# A nanobody against ribosomal protein L18e

The target is the archaeal 50S ribosomal protein L18e: MISTGPTNYVVRGIINSLEKEYRKSKKPFLARVIKELKRPTRKKSEVNISKINRYTPEGSNVFVFGKVLSAGTLDHKVNIVAFKYSKSAVAKLKSSKSTIKTLKDWASKPVAPSKVIILG

The starting nanobody, numbered sequentially like the target: QVQLQESGGGLVQAGGSLRLSCAASGSTSSILAAGWYRQAPGKEREFVAGIIDNRPIGYADSVKGRFTISRDNDTVYLQMNSLKPEDTAVYYCAAAFGYIYIGDGGDYYWGQGTQVTVSS

Structure prediction before any mutation:
Amino acid sequence: MISTGPTNYVVRGIINSLEKEYRKSKKPFLARVIKELKRPTRKKSEVNISKINRYTPEGSNVFVFGKVLSAGTLDHKVNIVAFKYSKSAVAKLKSSKSTIKTLKDWASKPVAPSKVIILG
Amino acid sequence: QVQLQESGGGLVQAGGSLRLSCAASGSTSSILAAGWYRQAPGKEREFVAGIIDNRPIGYADSVKGRFTISRDNDTVYLQMNSLKPEDTAVYYCAAAFGYIYIGDGGDYYWGQGTQVTVSS
């Protein structure tokens, strides 16, 4: 039998924290994040910088339930939260003065933004 | 409850112009994303134009250069120039508040539609 590693334990903790925050704020975005984390079949999105550039305004709050890849250019700053980032994607995001968080870091003090764009 | 109401449809001769409006009411948030769709008799509903915040994000090929999506507060517009008989359809406004999931079409509220008829 192959046991699942600590990822399931960590994800459960994130879900519990977000459910507590959802009871307080009732923001529909938090309900959607919890739904994405609870999906029985996990499919990681792969989202290139070019898609971020195309669909997001300057200063927008962006969530990716998956990995951010580095193809393309980003010509404005965004505030992004994702599961993972390639090293070159981090470099491009930093050069556009974007803020970068992992979902784990965001979930430790989850503040639901008033407007969010989810890319998948 | 959130309601979207389209207006500005009607009968117009080929080559003419119309300006559609979509007014949102009943939401505690402002519009994050909006779009126009159309459905001709016997055809499936098709995408016409989309906007995120104040940034147009795309147009159907059949309307490029003739139609312009724009927004002022919680009213979304579609300026339709150089109208052709094949533009005859019911036009629907769609809008999302708080968050939008790009690539997953399930998070919009929809209007009732407005008829546009272009005579030759």
């Amino acid at each position: 039998m192959i046991s699942t590693g600590p990822t399931n334990y960590v994800v459960r903790g994130i879900i519990n924290s977000l459910e507590k925050e959802y009871r307080k704020s009732k923001k529909p975005f938090l309900a959607r994040v919890i739904k994405e984390l609870k999906r029985p079949t996990r499919k990681k999105s792969e989202v290139n910088i070019s898609k971020i550039n195309r669909y997001t305004p300057e200063g927008s709050n962006v969530f990716v339930f998956g990995k951010v890849l580095s193809a393309g250019t980003l010509d404005h700053k965004v505030n992004i939260v994702a599961f993972k980032y390639s090293k070159s994607a981090v470099a491009k995001l930093k050069s556009s003065k974007s803020t970068i968080k992992t979902l784990k870091d965001w979930a430790s003090k989850p503040v639901a933004p008033s407007k969010v764009i989810i890319l998948g | 409850q959130v309601q979207l109401q389209e207006s500005g449809g009607g009968l117009v001769q080929a080559g003419g112009s119309l300006r559609l409006s979509c007014a949102a009411s009943g939401s505690t948030s402002s519009i994050l994303a909006a779009g126009w769709y159309r459905q001709a008799p016997g055809k499936e509903r098709e995408f016409v134009a989309g906007i995120i915040d104040n940034r147009p994000i795309g147009y159907a090929d059949s309307v490029k250069g003739r139609f312009t999506i724009s927004r002022d507060n919680d009213t979304v517009y579609l300026q339709m120039n150089s109208l052709k008989p094949e533009d005859t359809a019911v036009y629907y406004c769609a809008a999302a508040f708080g968050y939008i999931y790009i690539g997953d079409g399930g998070d919009y509220y929809w209007g009732q539609g407005t008829q546009v008829t272009v005579s030759s």

Nothing here has been measured; all structures and effects on binding are a model's predictions.

## CDR3 along the target's terminal strand

The first round swaps the nanobody's isoleucine 102 to phenylalanine and glycine 105 to arginine. Predicted affinity is much lower, and the model cannot place the variant reliably. In the starting design, Ile102 rests against the target's Tyr55 and Leu119, and its backbone hydrogen-bonds to target Ile118, while Gly105 has no lasting contact. A rigid ring may fit poorly where the isoleucine sits. The starting design remains the current lead.

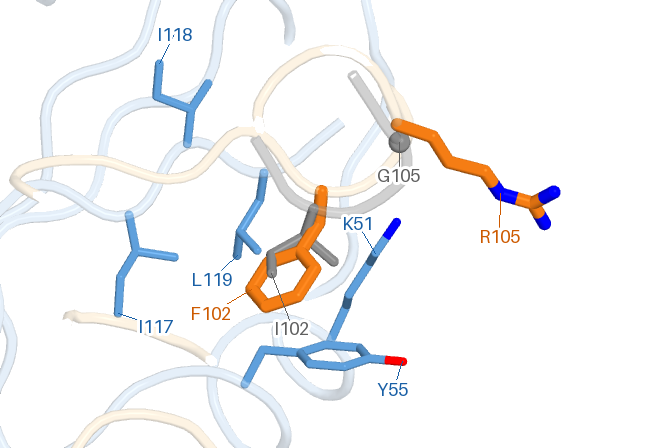
Isoleucine 102 to phenylalanine and glycine 105 to arginine, with target Tyr55, Ile118 and Leu119; old side chains are gray, new ones orange and target residues blue. Each close-up shows one of several predicted models, with close polar atoms joined by dashes; a bond that most other predictions lack is treated as absent in the text.

Round two combines isoleucine 52 to threonine, isoleucine 100 to arginine and aspartate 104 to serine. Predicted affinity falls sharply, with no dependable pose. The binder's Ile52, in CDR2, lies against target Tyr55, Pro57 and Ile117. Its Ile100 also meets Ile117 and pairs backbones with target Val116 and Ile118, and its Asp104 forms a salt bridge to target Arg32. Making a nonpolar contact polar and removing a charge pair could both be costly.

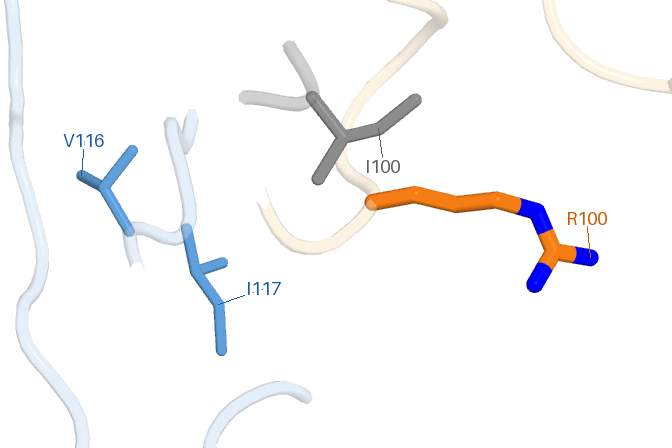
Isoleucine 100 to arginine, with target Val116 and Ile117.

With glycine 98 to arginine and aspartate 104 to histidine, predicted affinity is again far lower and the binding mode uncertain. The binder's Gly98 makes a backbone hydrogen bond to target Val116. An arginine there might be repelled by the neighboring target Lys115, while histidine lacks the negative charge that pairs with target Arg32.

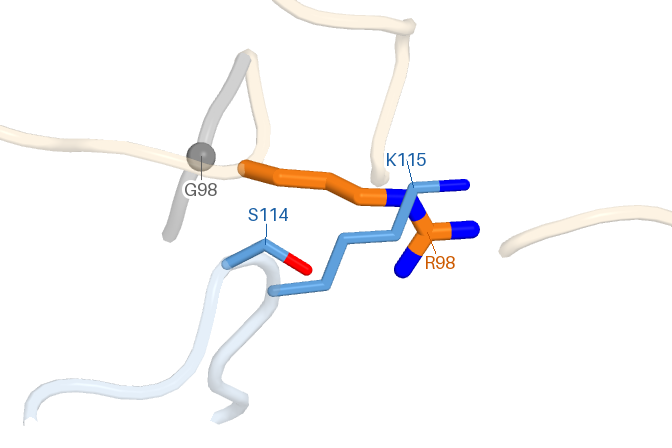
Glycine 98 to arginine, overlaid on the earlier pose, with target Ser114 and Lys115.

Round four pairs glycine 98 to arginine with isoleucine 102 to proline. The result is much lower predicted affinity and no credible complex. Proline has no amide hydrogen and constrains the chain, so it probably disturbs the backbone pairing with target Ile118, although the arginine may contribute too.

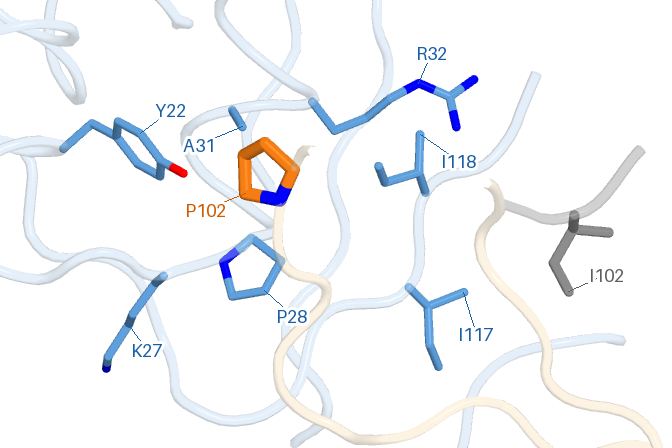
Isoleucine 102 to proline, overlaid on the earlier pose, with target Arg32, Ile117 and Ile118.

## CDR1 and the tyrosines of CDR3

Next come isoleucine 31 to leucine, leucine 32 to proline and aspartate 107 to glycine. Predicted affinity drops steeply, and the pose is unresolved. In CDR1, Leu32 leans on target Lys115 and Ile31 only grazes it; the binder's Asp107 has no stable partner. Proline could reshape the loop and remove that contact, but its effect is not isolated.

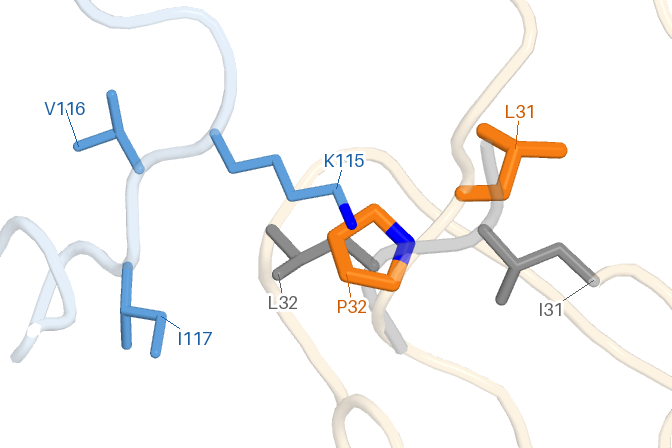
Leucine 32 to proline and isoleucine 31 to leucine, overlaid on the earlier pose, with target Lys115, Val116 and Ile117.

Round six, with isoleucine 31 to tyrosine, tyrosine 101 to leucine and isoleucine 102 to valine, has lower predicted affinity. The binder's Tyr31 is as peripheral as its predecessor, and Val102 keeps the same partners and backbone bond. Leu101 still meets target Arg32 and Ile118 but no longer reaches target Gly120, as the tyrosine does. The contacts change too little to identify a cause.

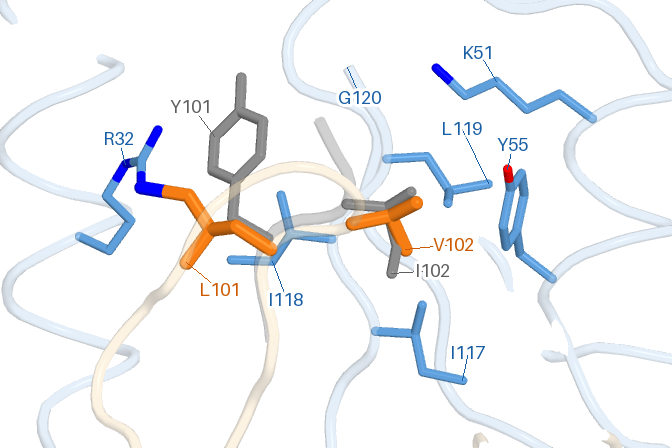
Isoleucine 102 to valine and tyrosine 101 to leucine, with target Arg32, Tyr55, Ile118, Leu119 and Gly120.

Swapping glycine 98 to glutamine and tyrosine 99 to glutamate gives far lower predicted affinity, without a trustworthy pose. The binder's Tyr99 nestles between the target's helix, at Pro28, Phe29 and Arg32, and its strand, at Val116 and Ile118. Glutamate lacks the broad ring, and burying its charge in this mostly nonpolar site is likely to be expensive.

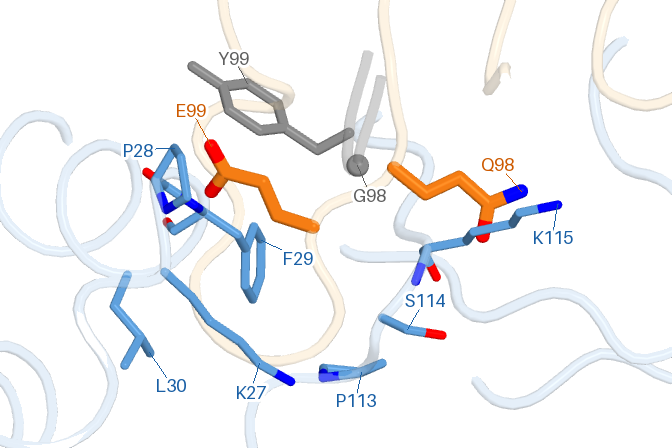
Tyrosine 99 to glutamate and glycine 98 to glutamine, overlaid on the earlier pose, with target Pro28, Phe29 and Lys115.

Round eight joins serine 30 to glutamate with tyrosine 99 to glutamate. Once more, predicted affinity is much lower and placement unreliable. The binder's Ser30 hydrogen-bonds to target Lys115, which a glutamate could in principle attract. The swap shared with the previous round makes the missing tyrosine the likelier cause.

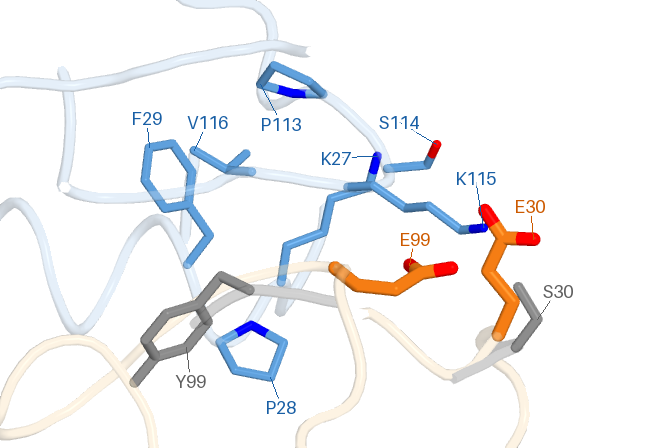
Tyrosine 99 to glutamate and serine 30 to glutamate, overlaid on the earlier pose, with target Pro28, Phe29, Lys115 and Val116.

The ninth round makes isoleucine 52 to valine, aspartate 53 to valine and tyrosine 101 to phenylalanine. Predicted affinity is far below the current lead's, and no convincing pose emerges. The shorter Val52 may underfill the space against target Tyr55, Pro57 and Ile117. The binder's Asp53 only brushes target Pro57 and Lys115, and Phe101 merely lacks a hydroxyl, so the earlier contacts hardly explain so large a fall.

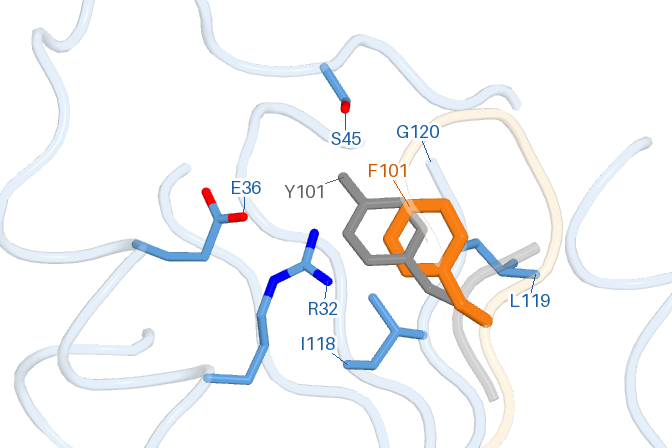
Tyrosine 101 to phenylalanine, with target Arg32, Glu36, Ile118 and Gly120.

For leucine 32 to asparagine with tyrosine 99 to histidine, the model predicts much lower affinity and cannot settle on a complex. Asparagine offers little nonpolar surface to the hydrocarbon stem of target Lys115. Histidine keeps a ring, but a smaller, more polar one that may be a poor match for target Pro28 and Phe29.

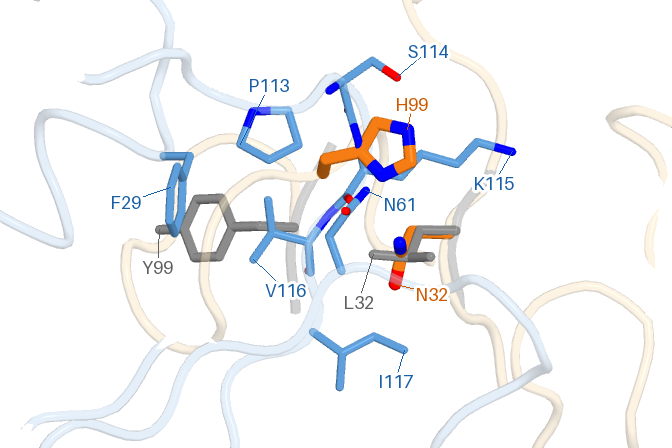
Tyrosine 99 to histidine and leucine 32 to asparagine, overlaid on the earlier pose, with target Phe29, Lys115 and Val116.

## The paired backbones and their surroundings

Round eleven tries glycine 98 to glutamine with tyrosine 101 to methionine. A large drop in predicted affinity follows, and the pose is in doubt. Glutamine might disturb the backbone bond to target Val116, or flexible methionine might sit less securely on target Arg32 and Ile118. The two effects cannot be separated.

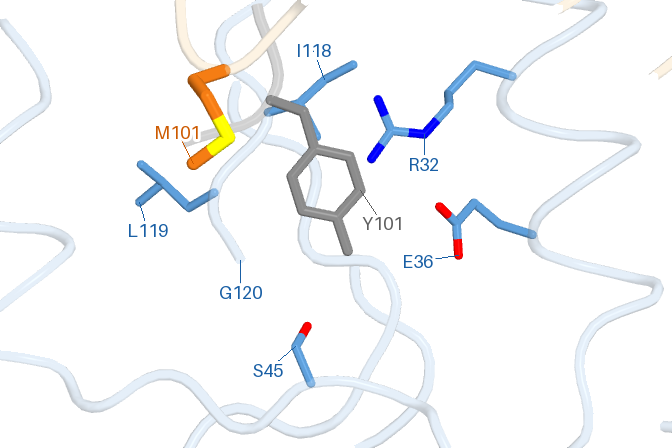
Tyrosine 101 to methionine, with target Arg32, Glu36, Ile118 and Gly120.

Round twelve makes a single swap, isoleucine 100 to valine, and predicted affinity is higher. Like isoleucine, Val100 touches target Ile117 and hydrogen-bonds through its backbone to target Val116 and Ile118. The unchanged contacts do not explain the gain, but valine keeps the beta-branching that favors a strand and may fit more easily with one carbon fewer. This variant becomes the current lead.

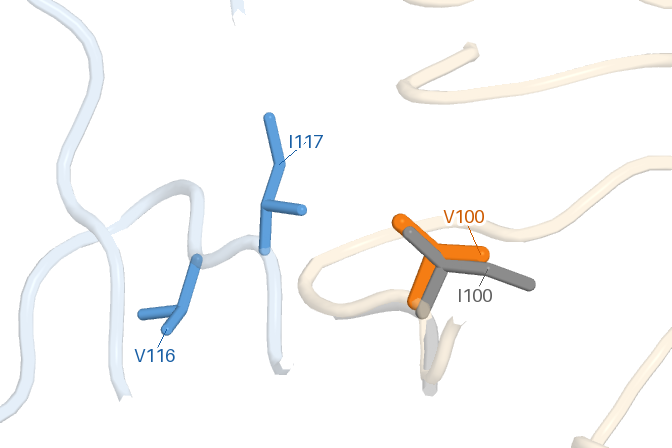
Isoleucine 100 to valine, with target Val116 and Ile117.

Isoleucine 57 to tryptophan and tyrosine 101 to isoleucine together leave predicted affinity far lower than in the new lead. In CDR2, Trp57 lies on target Tyr55, as Ile57 does. The binder's Ile101 retains target Arg32 and Ile118 but loses Gly120. The bulky tryptophan may fit awkwardly, though the contacts give no clear reason.

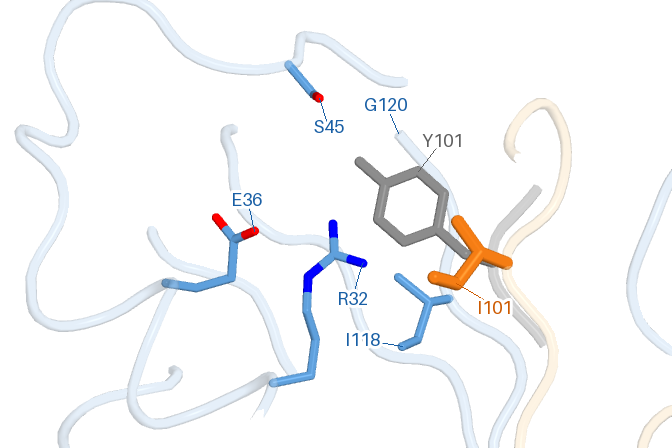
Tyrosine 101 to isoleucine, with target Arg32, Glu36, Ile118 and Gly120.

In round fourteen, aspartate 53 to glycine and aspartate 107 to asparagine yield higher predicted affinity. The binder's Gly53 skims target Pro57 and no longer reaches Lys115, while Asn107, like the aspartate, has no regular contact. Elsewhere, Ser30 gains a backbone hydrogen bond to target Lys115, the binder's Arg55 loses a bond to the backbone of target Thr56, and Tyr101 leaves target Gly120. The benefit may be indirect, perhaps through loop adjustment. Both swaps are carried forward.

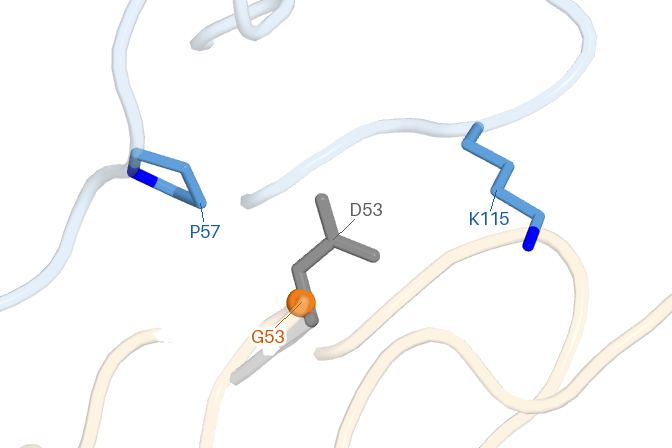
Aspartate 53 to glycine, with target Pro57 and Lys115.

Round fifteen brings glycine 98 to aspartate, tyrosine 101 to valine and glycine 106 to alanine. Predicted affinity is higher again, and all three enter the current lead. Asp98 preserves the backbone bond to target Val116, Val101 still meets target Arg32 and Ile118, and Ala106 has no persistent partner.

The contacts shift around them. The binder's Phe97 gains a backbone hydrogen bond to target Lys115, Ile102 reaches target Ile117, and Asp104 regains its salt bridge to target Arg32, which had lapsed along the way. Ser30 gives up a hydrogen bond to Lys115 while keeping its backbone link, and Ile102 loses a backbone bond to target Gly120. Aspartate may suit the positive charge nearby and valine the extended strand, but no single swap can be credited.

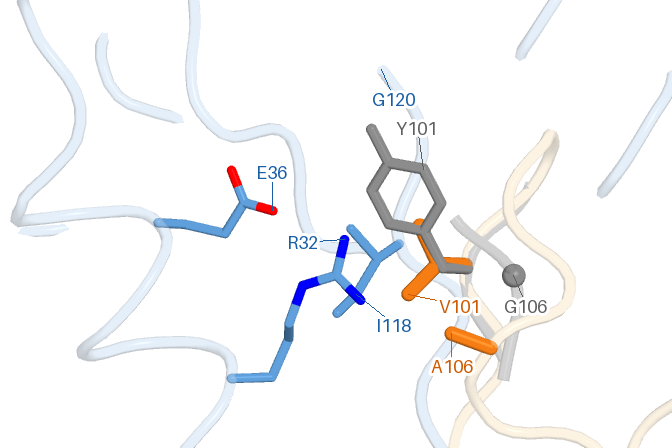
Tyrosine 101 to valine and glycine 106 to alanine, with target Arg32, Glu36, Ile118 and Gly120.

## CDR2 and the surface around target Tyr55

With arginine 55 to lysine and glycine 105 to arginine, predicted affinity rises above the current lead's. By now the binder's Arg55 only skirts the target around Asn53, Thr56 and His76. Lys55 hydrogen-bonds to the backbone of target Asn53 and Thr56 and lies along Thr56 and Pro57, so its compact amino group plausibly fits this site better. Arg105 makes no sustained contact, and its acceptance here points to Phe102 as the trouble in round one. Both swaps are kept.

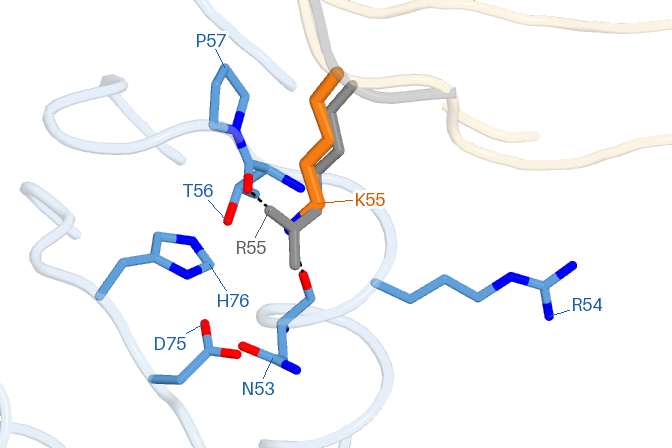
Arginine 55 to lysine, with target Asn53, Thr56, Pro57 and His76.

Round seventeen swaps lysine 55 to serine and aspartate 98 to leucine. Predicted affinity is much lower, and the model loses confidence in the pose. Serine is probably too short for the lysine's bonds to target Asn53 and Thr56, while leucine puts an uncharged, bulkier group beside the backbone bond to target Val116.

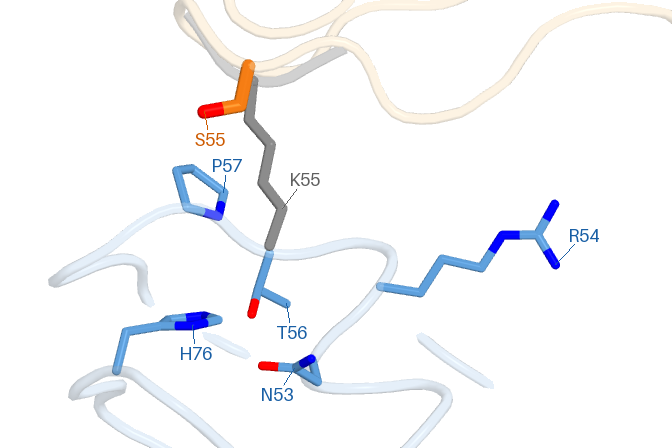
Lysine 55 to serine, overlaid on the earlier pose, with target Asn53, Thr56 and Pro57.

Serine 30 to threonine, tyrosine 99 to lysine and valine 101 to threonine send predicted affinity far lower, leaving the complex ill defined. Thr30 could in principle keep the backbone bond to target Lys115. Lys99, however, replaces the ring with a positive charge near target Arg32, and Thr101 brings a hydroxyl to the contact with target Ile118. Either could be unfavorable.

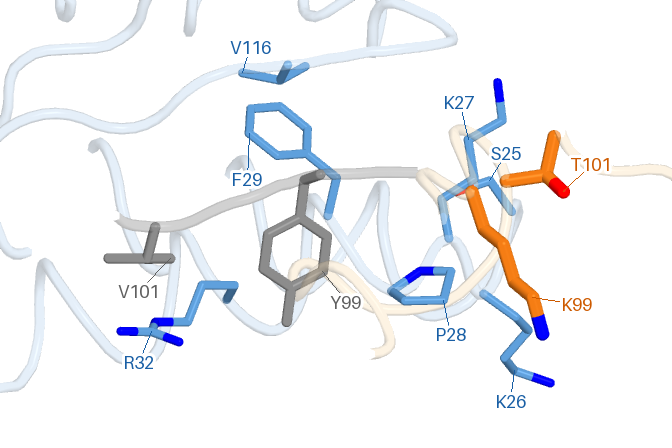
Tyrosine 99 to lysine and valine 101 to threonine, overlaid on the earlier pose, with target Pro28, Phe29, Arg32 and Val116.

Round nineteen combines isoleucine 52 to leucine, isoleucine 57 to methionine and valine 101 to methionine. Its predicted affinity is far lower. Each position keeps its target partners: Pro57 and Ile117 for Leu52, Tyr55 for Met57, and Arg32 and Ile118 for Met101. Yet the binder's Lys55 loses its bonds to target Asn53 and Thr56 and its contact with Pro57, although Ser30 recovers a bond to target Lys115. Differently shaped neighbors may displace the lysine.

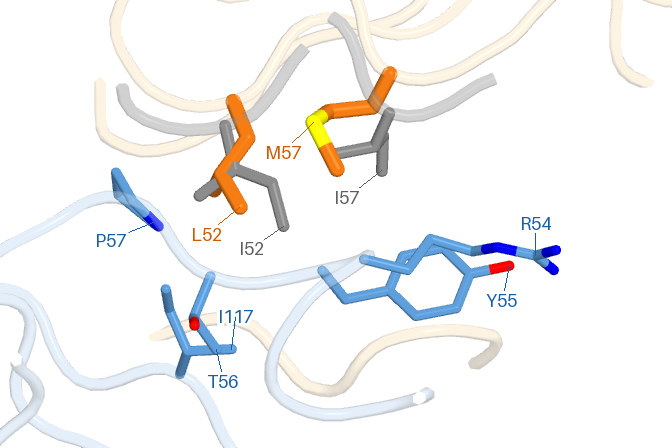
Isoleucine 52 to leucine and isoleucine 57 to methionine, with target Tyr55, Thr56, Pro57 and Ile117.

## The interface as a whole

The best design is that of round sixteen, with a confidently modelled interface and much higher predicted affinity than the start. It carries Gly53, Lys55, Asp98, Val100, Val101, Arg105, Ala106 and Asn107.

Its sequence is: QVQLQESGGGLVQAGGSLRLSCAASGSTSSILAAGWYRQAPGKEREFVAGIIGNKPIGYADSVKGRFTISRDNDTVYLQMNSLKPEDTAVYYCAAAFDYVVIGDRANYYWGQGTQVTVSS

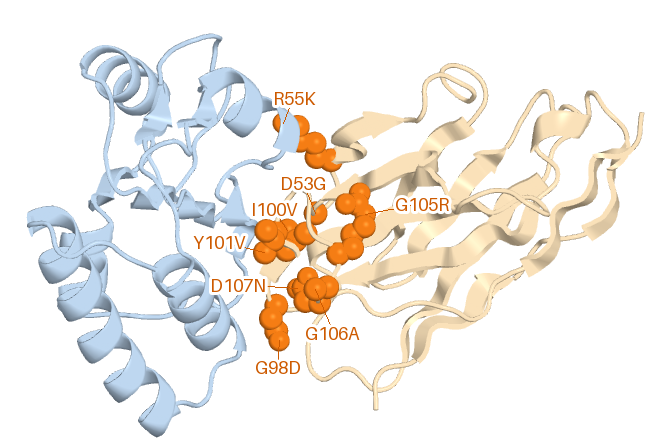
The final complex, with the target pale blue, the nanobody pale orange and side chains that differ from the start as orange spheres.

The predictions favor a CDR3 that runs along target Val116 to Ile118, paired through the backbone of binder positions 98, 100 and 102. Tyr99 fills the site between helix and strand, and compact, beta-branched residues follow it: valine at 100 and 101, isoleucine at 102. Position 98 accepts glycine or aspartate, and Asp104 complements target Arg32.

On the flanks, the model prefers the binder's Ile52 and Ile57 against target Pro57, Ile117 and Tyr55, with Lys55 reaching the backbone of target Asn53 and Thr56. The binder's Ser30, Leu32 and Phe97 engage target Lys115.

The predictions disfavor proline in the contacting loops, charged or more polar replacements for Tyr99, arginine at 98 or 100, and removal of the acid at 104. Even swaps among nonpolar residues at 52, 57 and 102 accompany lower predicted affinity. Most of these preferences come from combined swaps, and only valine at 100 is supported by a swap made alone.